The target is 7,8-dihydroneopterin aldolase from Bacteroidales.

Target sequence: MLIFTDKLTGMKGKIELQGMKFHAYHGVLPQETRVGGEFVVNLSFSMSHLRSLQTDNLADTISYAEVYELVKTEMEVPSQLLEHVAGRISAALKTHFPELSGLRLKISKKSPPLGGEVESASVILEDE

Starting minibinder sequence: NRLRRNLEILQRIFAEAEGNAEWQMYSVYFMLDNVLDAGDYSPDILRIVRTYFNRLSPEHQEILRRRVAARQ

The two are predicted to dock like this:
């Protein structure tokens, strides 16, 4: 199977979780911290290796279910600043999955209290 | 019911924000969003929101009218 593995070594794999919705209490206004608001988390990351394409082994991939639970845990802890939440999520993912690379994380606050016609306000963290 | 619980909280915040017109406007902002999200337009619910909306300045009322229009 070494020849078959060589044919796959040039491929890049990504995992993408889009549209993860949370009711959370991030913000500084008492309306935000006491009533909460709607947030959407989008993220993607690269895998260092694509062994799961060959082995069908859960140990050879990053579990998107575990990624979701780490995000959920951090979204359940209120922060004043959305970038602070993003920082905690990024740190948690990188600590739990040292092989994770190429993270792009976007957290959106829906219907932000800006007095204008704004669908969402977002913070994006992206690995260099 | 989550809507009625949130409206009660927002009414208390409105009262606690006496002297802070901006925070009072945000209380009504969140009332409107919660009603729209729940889709509950019962007369009692609308009467609550209208009562507090009518206590806002004309400038803040206009901001909220534009907000509601943008959500439709």
């Amino acid at each position: 199977m070494l020849i078959f593995t060589d044919k796959l070594t040039g491929m890049k794999g990504k995992i993408e979780l889009q549209g993860m919705k949370f009711h959370a209490y991030h913000g500084v206004l008492p309306q935000e911290t006491r009533v909460g608001g709607e947030f959407v988390v989008n993220l993607s990351f690269s895998m260092s290796h694509l062994r799961s394409l060959q082995t069908d082994n859960l140990a050879d991939t990053i579990s998107y279910a575990e990624v979701y639970e780490l995000v959920k845990t951090e979204m359940e802890v209120p922060s004043q600043l959305l970038e602070h939440v993003a920082g905690r999520i990024s740190a948690a993912l990188k600590t739990h999955f040292p092989e994770l690379s190429g993270l792009r994380l976007k957290i959106s606050k829906k219907s932000p209290p800006l007095g204008g016609e704004v669908e969402s306000a977002s913070v994006i963290l992206e690995d260099e | 019911n989550r809507l009625r619980r949130n409206l009660e909280i927002l009414q208390r915040i409105f009262a606690e924000a006496e002297g802070n017109a901006e925070w009072q406007m945000y209380s009504v902002y969140f009332m409107l969003d919660n009603v729209l999200d729940a889709g509950d337009y019962s007369p009692d619910i609308l009467r609550i929101v209208r009562t507090y909306f009518n206590r806002l300045s004309p400038e803040h009322q206009e901001i909220l009218r534009r907000r509601v229009a943008a959500r439709q």

All structures here are predicted, and every change in binding is a computational model's estimate rather than a measurement.

## Trial 1: positions 13 and 30

Due to I13->K and F30->V in the binder, the predicted interaction is severely undermined. In the starting sequence, I13 on helix 1 rests against target P30, Q31 and R34, while F30 on helix 2 lies against target Q31, E32 and P113. The variant cannot be placed reliably on the target, so its contacts are unknown. Lysine may bring an unwelcome positive charge near target R34, and valine may be too small to replace the ring, but the two effects cannot be separated. The starting design remains the parent sequence.

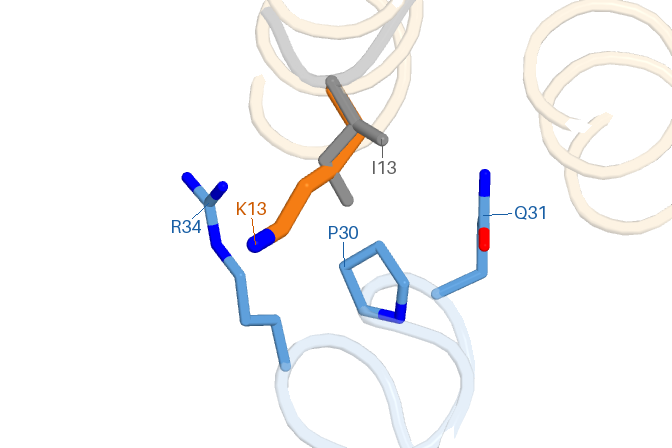
I13->K, overlaid on the parent's pose near target P30, Q31 and R34, with the old side chain gray, the new one orange and target residues blue. Here and below, any dashes link polar atoms that lie close in one sampled model; some don't hold up in repeat predictions, and the text doesn't count them.

## Trial 2: position 29

A helix 2 substitution in the binder, Y29->M, greatly strengthens predicted binding. The tyrosine hydrogen-bonds to the backbone of target S111 and P112 and leans on P112 and P113. Methionine keeps only the contact with P113. Nearby, binder Y26 loses its hydrogen bond to the backbone of target P113, and binder R67 exchanges its hydrogen bond to target S111 for one to that residue's backbone.

A flexible, nonpolar side chain may fit this proline-rich loop more comfortably than a rigid ring. Notice that a design can lose hydrogen bonds and still improve. This variant becomes the parent sequence.

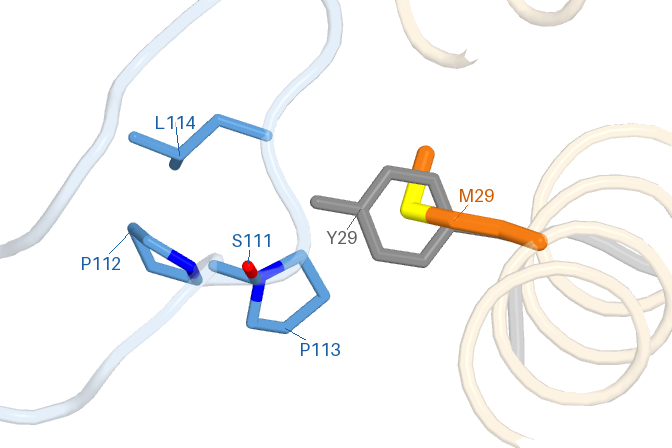
Y29->M beside target S111, P112, P113 and L114.

## Trial 3: positions 12 and 66

If R12->L and R66->A are made, the binder is predicted to bind the target worse. Binder position 12 only grazes target R34, as either arginine or leucine. Binder R66 is in marginal contact with target E117, and alanine makes no lasting contact. Losing a positive charge near that glutamate could explain the decline, although the leucine may also contribute. Neither substitution is kept.

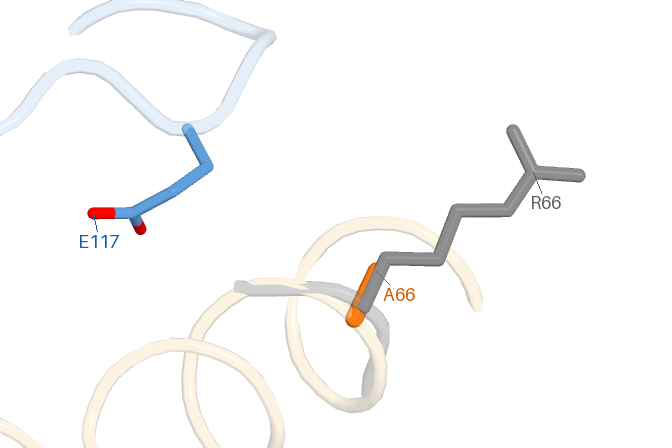
R66->A near target E117.

## Trial 4: position 63

Due to I63->E, the modelled interaction is much weaker. Binder I63, on helix 4, sits against target G115, and glutamate does the same. Since the contact survives, its chemistry is the likely problem: glycine offers no side chain to pair with a carboxylate, and drawing a charge out of water without a partner is costly. The negative charge of target E117 may add to the penalty. The parent sequence keeps I63.

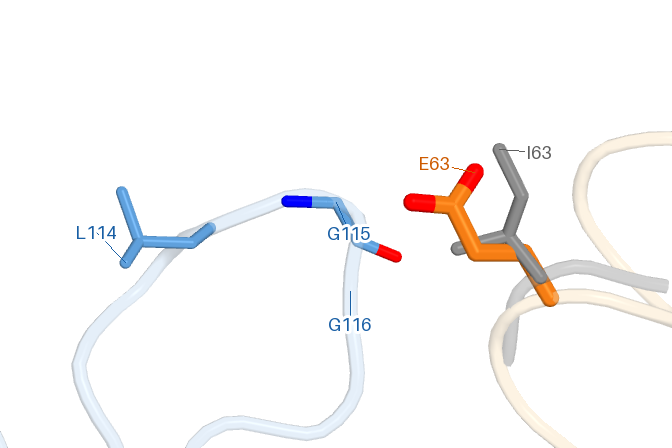
I63->E beside target L114, G115 and G116.

## Trial 5: positions 26 and 30

A pair of helix 2 substitutions in the binder, Y26->H and F30->E, sharply weakens predicted binding. In the parent sequence both rings touch target Q31 and P113, with Y26 also reaching target L29 and F30 reaching target E32. The model finds no dependable arrangement for the variant. Smaller, more polar side chains probably remove useful nonpolar surface, and glutamate could also repel target E32. The pair is discarded.

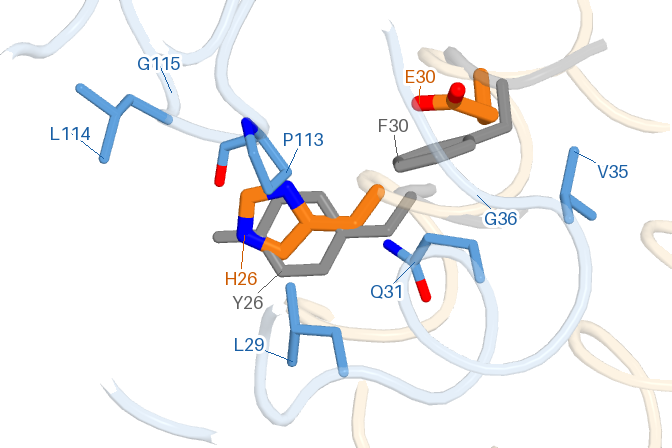
Y26->H and F30->E among target residues including L29, Q31, V35 and P113.

## Trial 6: positions 30 and 34

If F30->W and N34->L are made, the binder is expected to bind far worse. Binder F30 spans target Q31, E32 and P113, whereas binder N34 only brushes target V35. The variant's position on the target is too uncertain to assign contacts. Tryptophan preserves aromatic character but may be too bulky for the space that phenylalanine occupies. The leucine could also be responsible, and the parent sequence stays as it is.

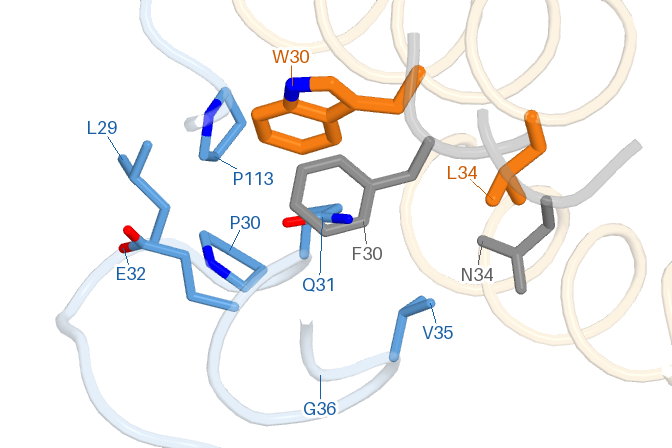
F30->W and N34->L with target residues including Q31, E32, V35 and P113.

## Trial 7: positions 6 and 12

With N6->D and R12->K, the predicted interaction is essentially undisturbed. At binder position 6, aspartate meets target V35 as the similarly shaped asparagine does. At binder position 12, lysine retains both the positive charge and the faint contact with target R34. Preserving shape at one site and charge at the other plausibly explains why so little happens. The substitutions are not carried forward.

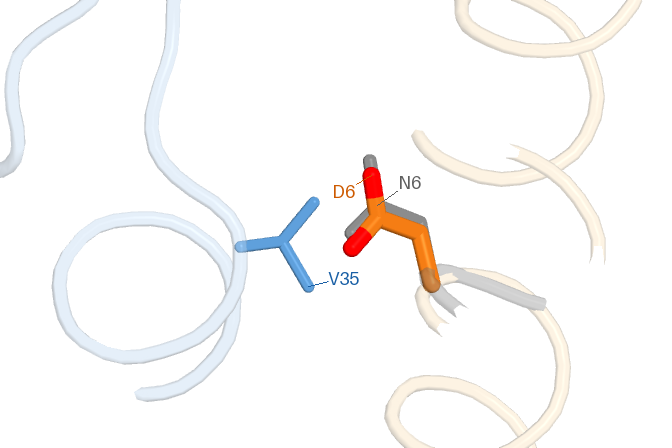
N6->D next to target V35.

## Trial 8: position 27

A conservative substitution in the binder, S27->T, weakens computed binding. Serine and threonine both hydrogen-bond to target Q31, so the contacts do not explain the difference. Threonine's extra methyl group might crowd the site, and its branching close to the backbone is generally less favorable in a helix. The parent sequence retains S27.

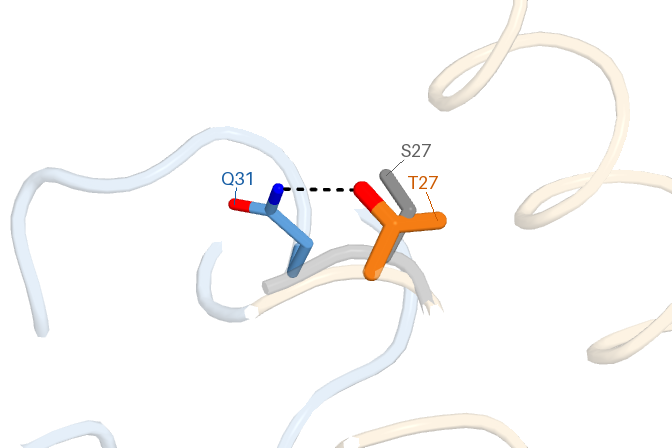
S27->T next to target Q31.

## Trial 9: positions 13 and 23

If I13->N and W23->I are made, predicted binding is much poorer. Binder I13 covers target P30, Q31 and R34. Binder W23 rests on target L29 and P30 and has a backbone hydrogen bond with Q31. No trustworthy complex emerges for the variant. Both substitutions alter the nonpolar surface around target P30, one by adding polarity and the other by changing size and shape, and either could account for the loss. Neither is adopted.

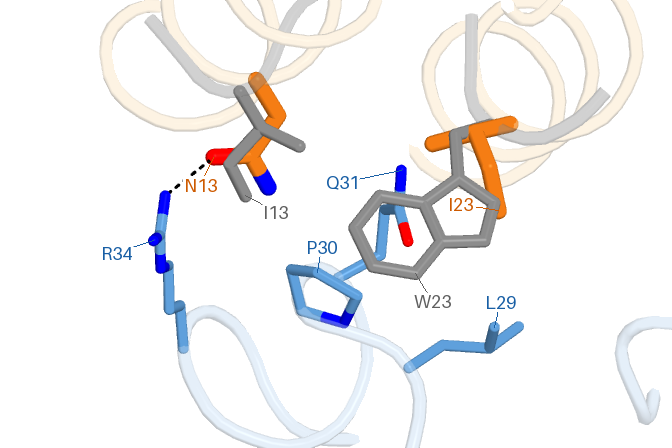
I13->N and W23->I around target L29, P30, Q31 and R34.

## Trial 10: positions 2 and 6

Due to R2->P and N6->H, the computed interaction is badly undermined. Binder R2 hardly reaches target H23, while binder N6 lies against target V35. The model cannot settle where the variant sits. Proline might disturb the beginning of helix 1, or the histidine ring might fit poorly beside target V35, but the parent's contacts alone do not account for so large a drop. The parent sequence is unchanged.

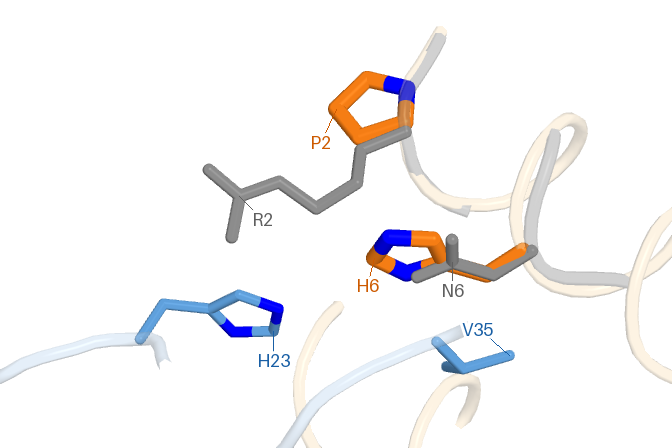
N6->H and R2->P, overlaid on the parent's pose near target H23 and V35.

## Trial 11: positions 63 and 67

Two helix 4 substitutions in the binder, I63->T and R67->Y, greatly weaken modelled binding. Binder I63 contacts target G115, and binder R67 lies along target S111 and hydrogen-bonds to its backbone. The variant has no reliable placement. Threonine offers less nonpolar surface than isoleucine, and tyrosine lacks arginine's flexible reach, so either may loosen the hold on this target loop. Both are set aside.

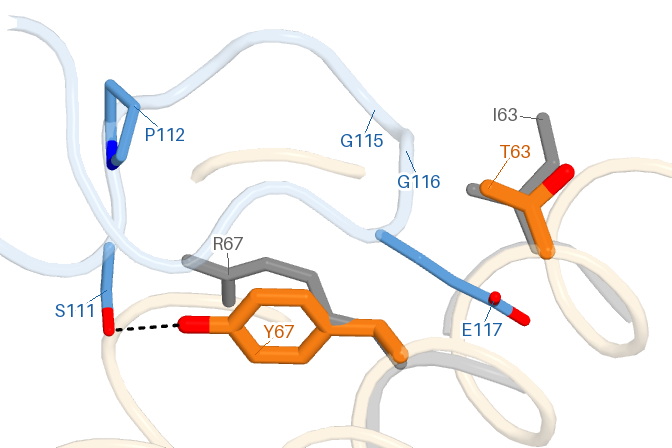
R67->Y and I63->T along target S111, P112, G115, G116 and E117.

## Trial 12: positions 12 and 23

If R12->D and W23->L are made, the binder is predicted to bind the target better. Leucine at binder position 23 gives up tryptophan's contact with target L29, but still touches P30 and preserves the backbone hydrogen bond with Q31. Aspartate at binder position 12, like arginine, only skims target R34.

No added contact explains the gain. Charges act at a distance, however, so reversing the one near target R34 may turn repulsion into attraction. Leucine also suits a helix and may cover target P30 well enough. Neither substitution can be credited alone, and both enter the parent sequence, joining M29.

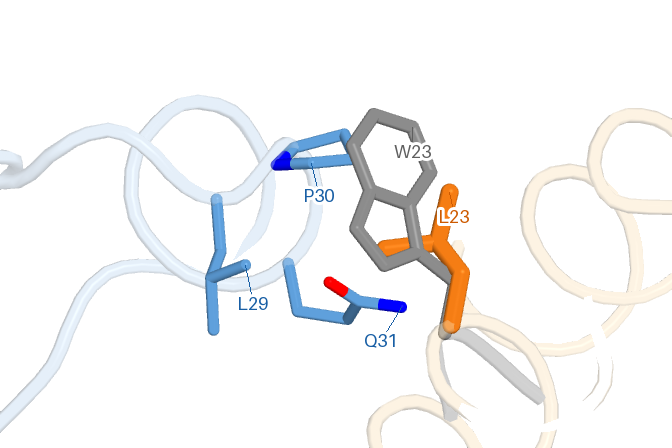
W23->L beside target L29, P30 and Q31.

## Trial 13: position 10

Due to L10->M, the predicted interaction is strongly undermined. Binder L10 nestles against target Q31 and V35, and methionine touches the same residues, leaving the loss unexplained by contacts. Perhaps the branched leucine fills this space more snugly than a longer, more flexible chain. Hydrophobic residues of similar size are not necessarily interchangeable. L10 stays in the parent sequence.

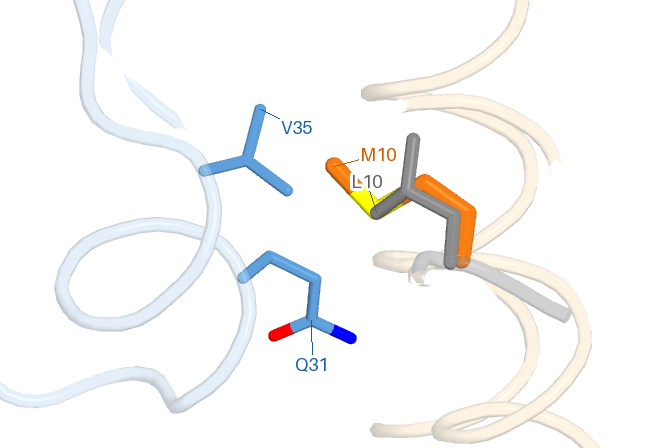
L10->M beside target Q31 and V35.

## Trial 14: position 13

A helix 1 substitution in the binder, I13->A, drastically weakens predicted binding. Isoleucine fits against target P30, Q31 and R34, whereas alanine loses P30 and scarcely reaches the other two. Binder L23 also loses its contact with target P30. Because this substitution comes alone, it isolates the importance of position 13: isoleucine's bulk appears both to cover the target helix and to support neighboring packing. The parent sequence keeps I13.

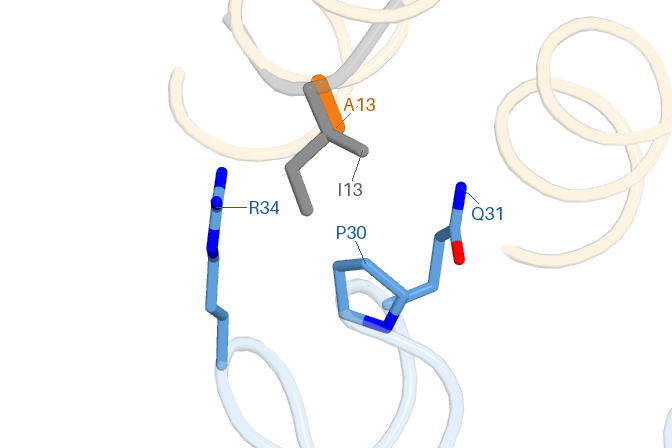
I13->A facing target P30, Q31 and R34.

## Trial 15: position 20

If N20->D is made, the binder is expected to bind about equally well. Position 20 lies in a binder loop, where neither asparagine nor aspartate makes a persistent contact with the target. The added charge is presumably too far from the interface to matter much. The substitution is not retained.

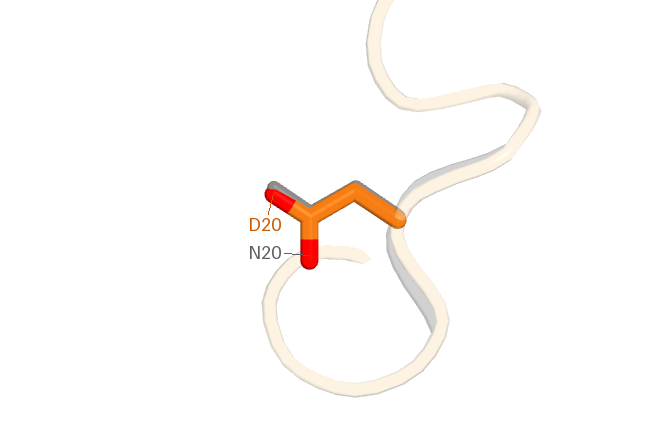
N20->D, with no target residue close enough to be drawn.

## Trial 16: positions 16 and 67

Due to E16->L and R67->P, the modelled interaction is severely weakened. Binder E16 forms a salt bridge with target R34, and in the current parent sequence R67 hydrogen-bonds to the backbone of target S111 and P112. The variant yields no credible bound arrangement. Leucine cannot form the salt bridge, while proline cannot donate those hydrogen bonds and may distort helix 4. Either could drive the loss, and neither is kept.

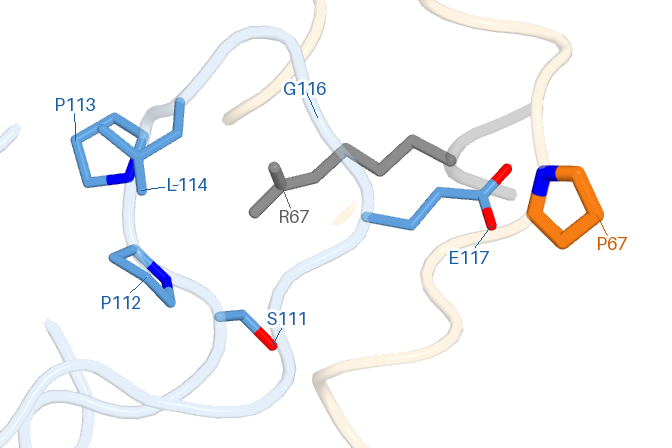
R67->P, overlaid on the parent's pose near target residues including S111, P112, P113 and E117.

## What the target wants from a binder

The best design of the series is the trial 12 variant, which carries R12->D, W23->L and Y29->M and is predicted to bind far better than the starting sequence.

Final sequence: NRLRRNLEILQDIFAEAEGNAELQMYSVMFMLDNVLDAGDYSPDILRIVRTYFNRLSPEHQEILRRRVAARQ

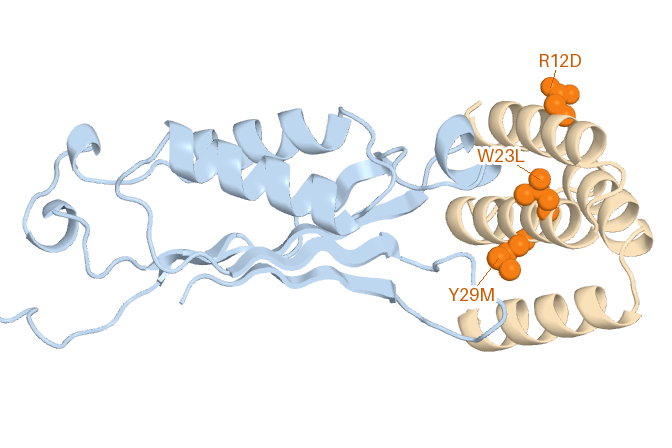
The final complex, with the target pale blue, the binder pale orange and the side chains from R12->D, W23->L and Y29->M as orange spheres.

The predictions favor a binder that covers two target features, the helical patch from P30 to V35 and the loop from S111 to E117. Against the helix, they favor branched, nonpolar side chains at binder L10 and I13, and a small hydrogen-bonding serine at position 27 facing target Q31. Binder N6, I9 and L23 complete this surface, and the acidic E16 pairs with target R34. Aspartate at binder position 12 is favored in combination with L23.

Against the loop, the predictions favor methionine over tyrosine at binder position 29, facing target P113, and nonpolar isoleucine at position 63, facing target G115. The binder's aromatic Y26 and F30 span the gap between the two regions, and its R67 donates hydrogen bonds to the loop backbone. The case for keeping these three, as for E16, rests on their contacts and on paired substitutions.

The predictions disfavor shrinking binder I13, placing a negative charge at position 63, and even the mild-looking L10->M and S27->T. Every pair that replaces binder F30 or R67, or introduces a proline, also fares far worse in the model. Overall, they favor well-fitted nonpolar side chains across the target's helix and loop, with acidic residues near its R34.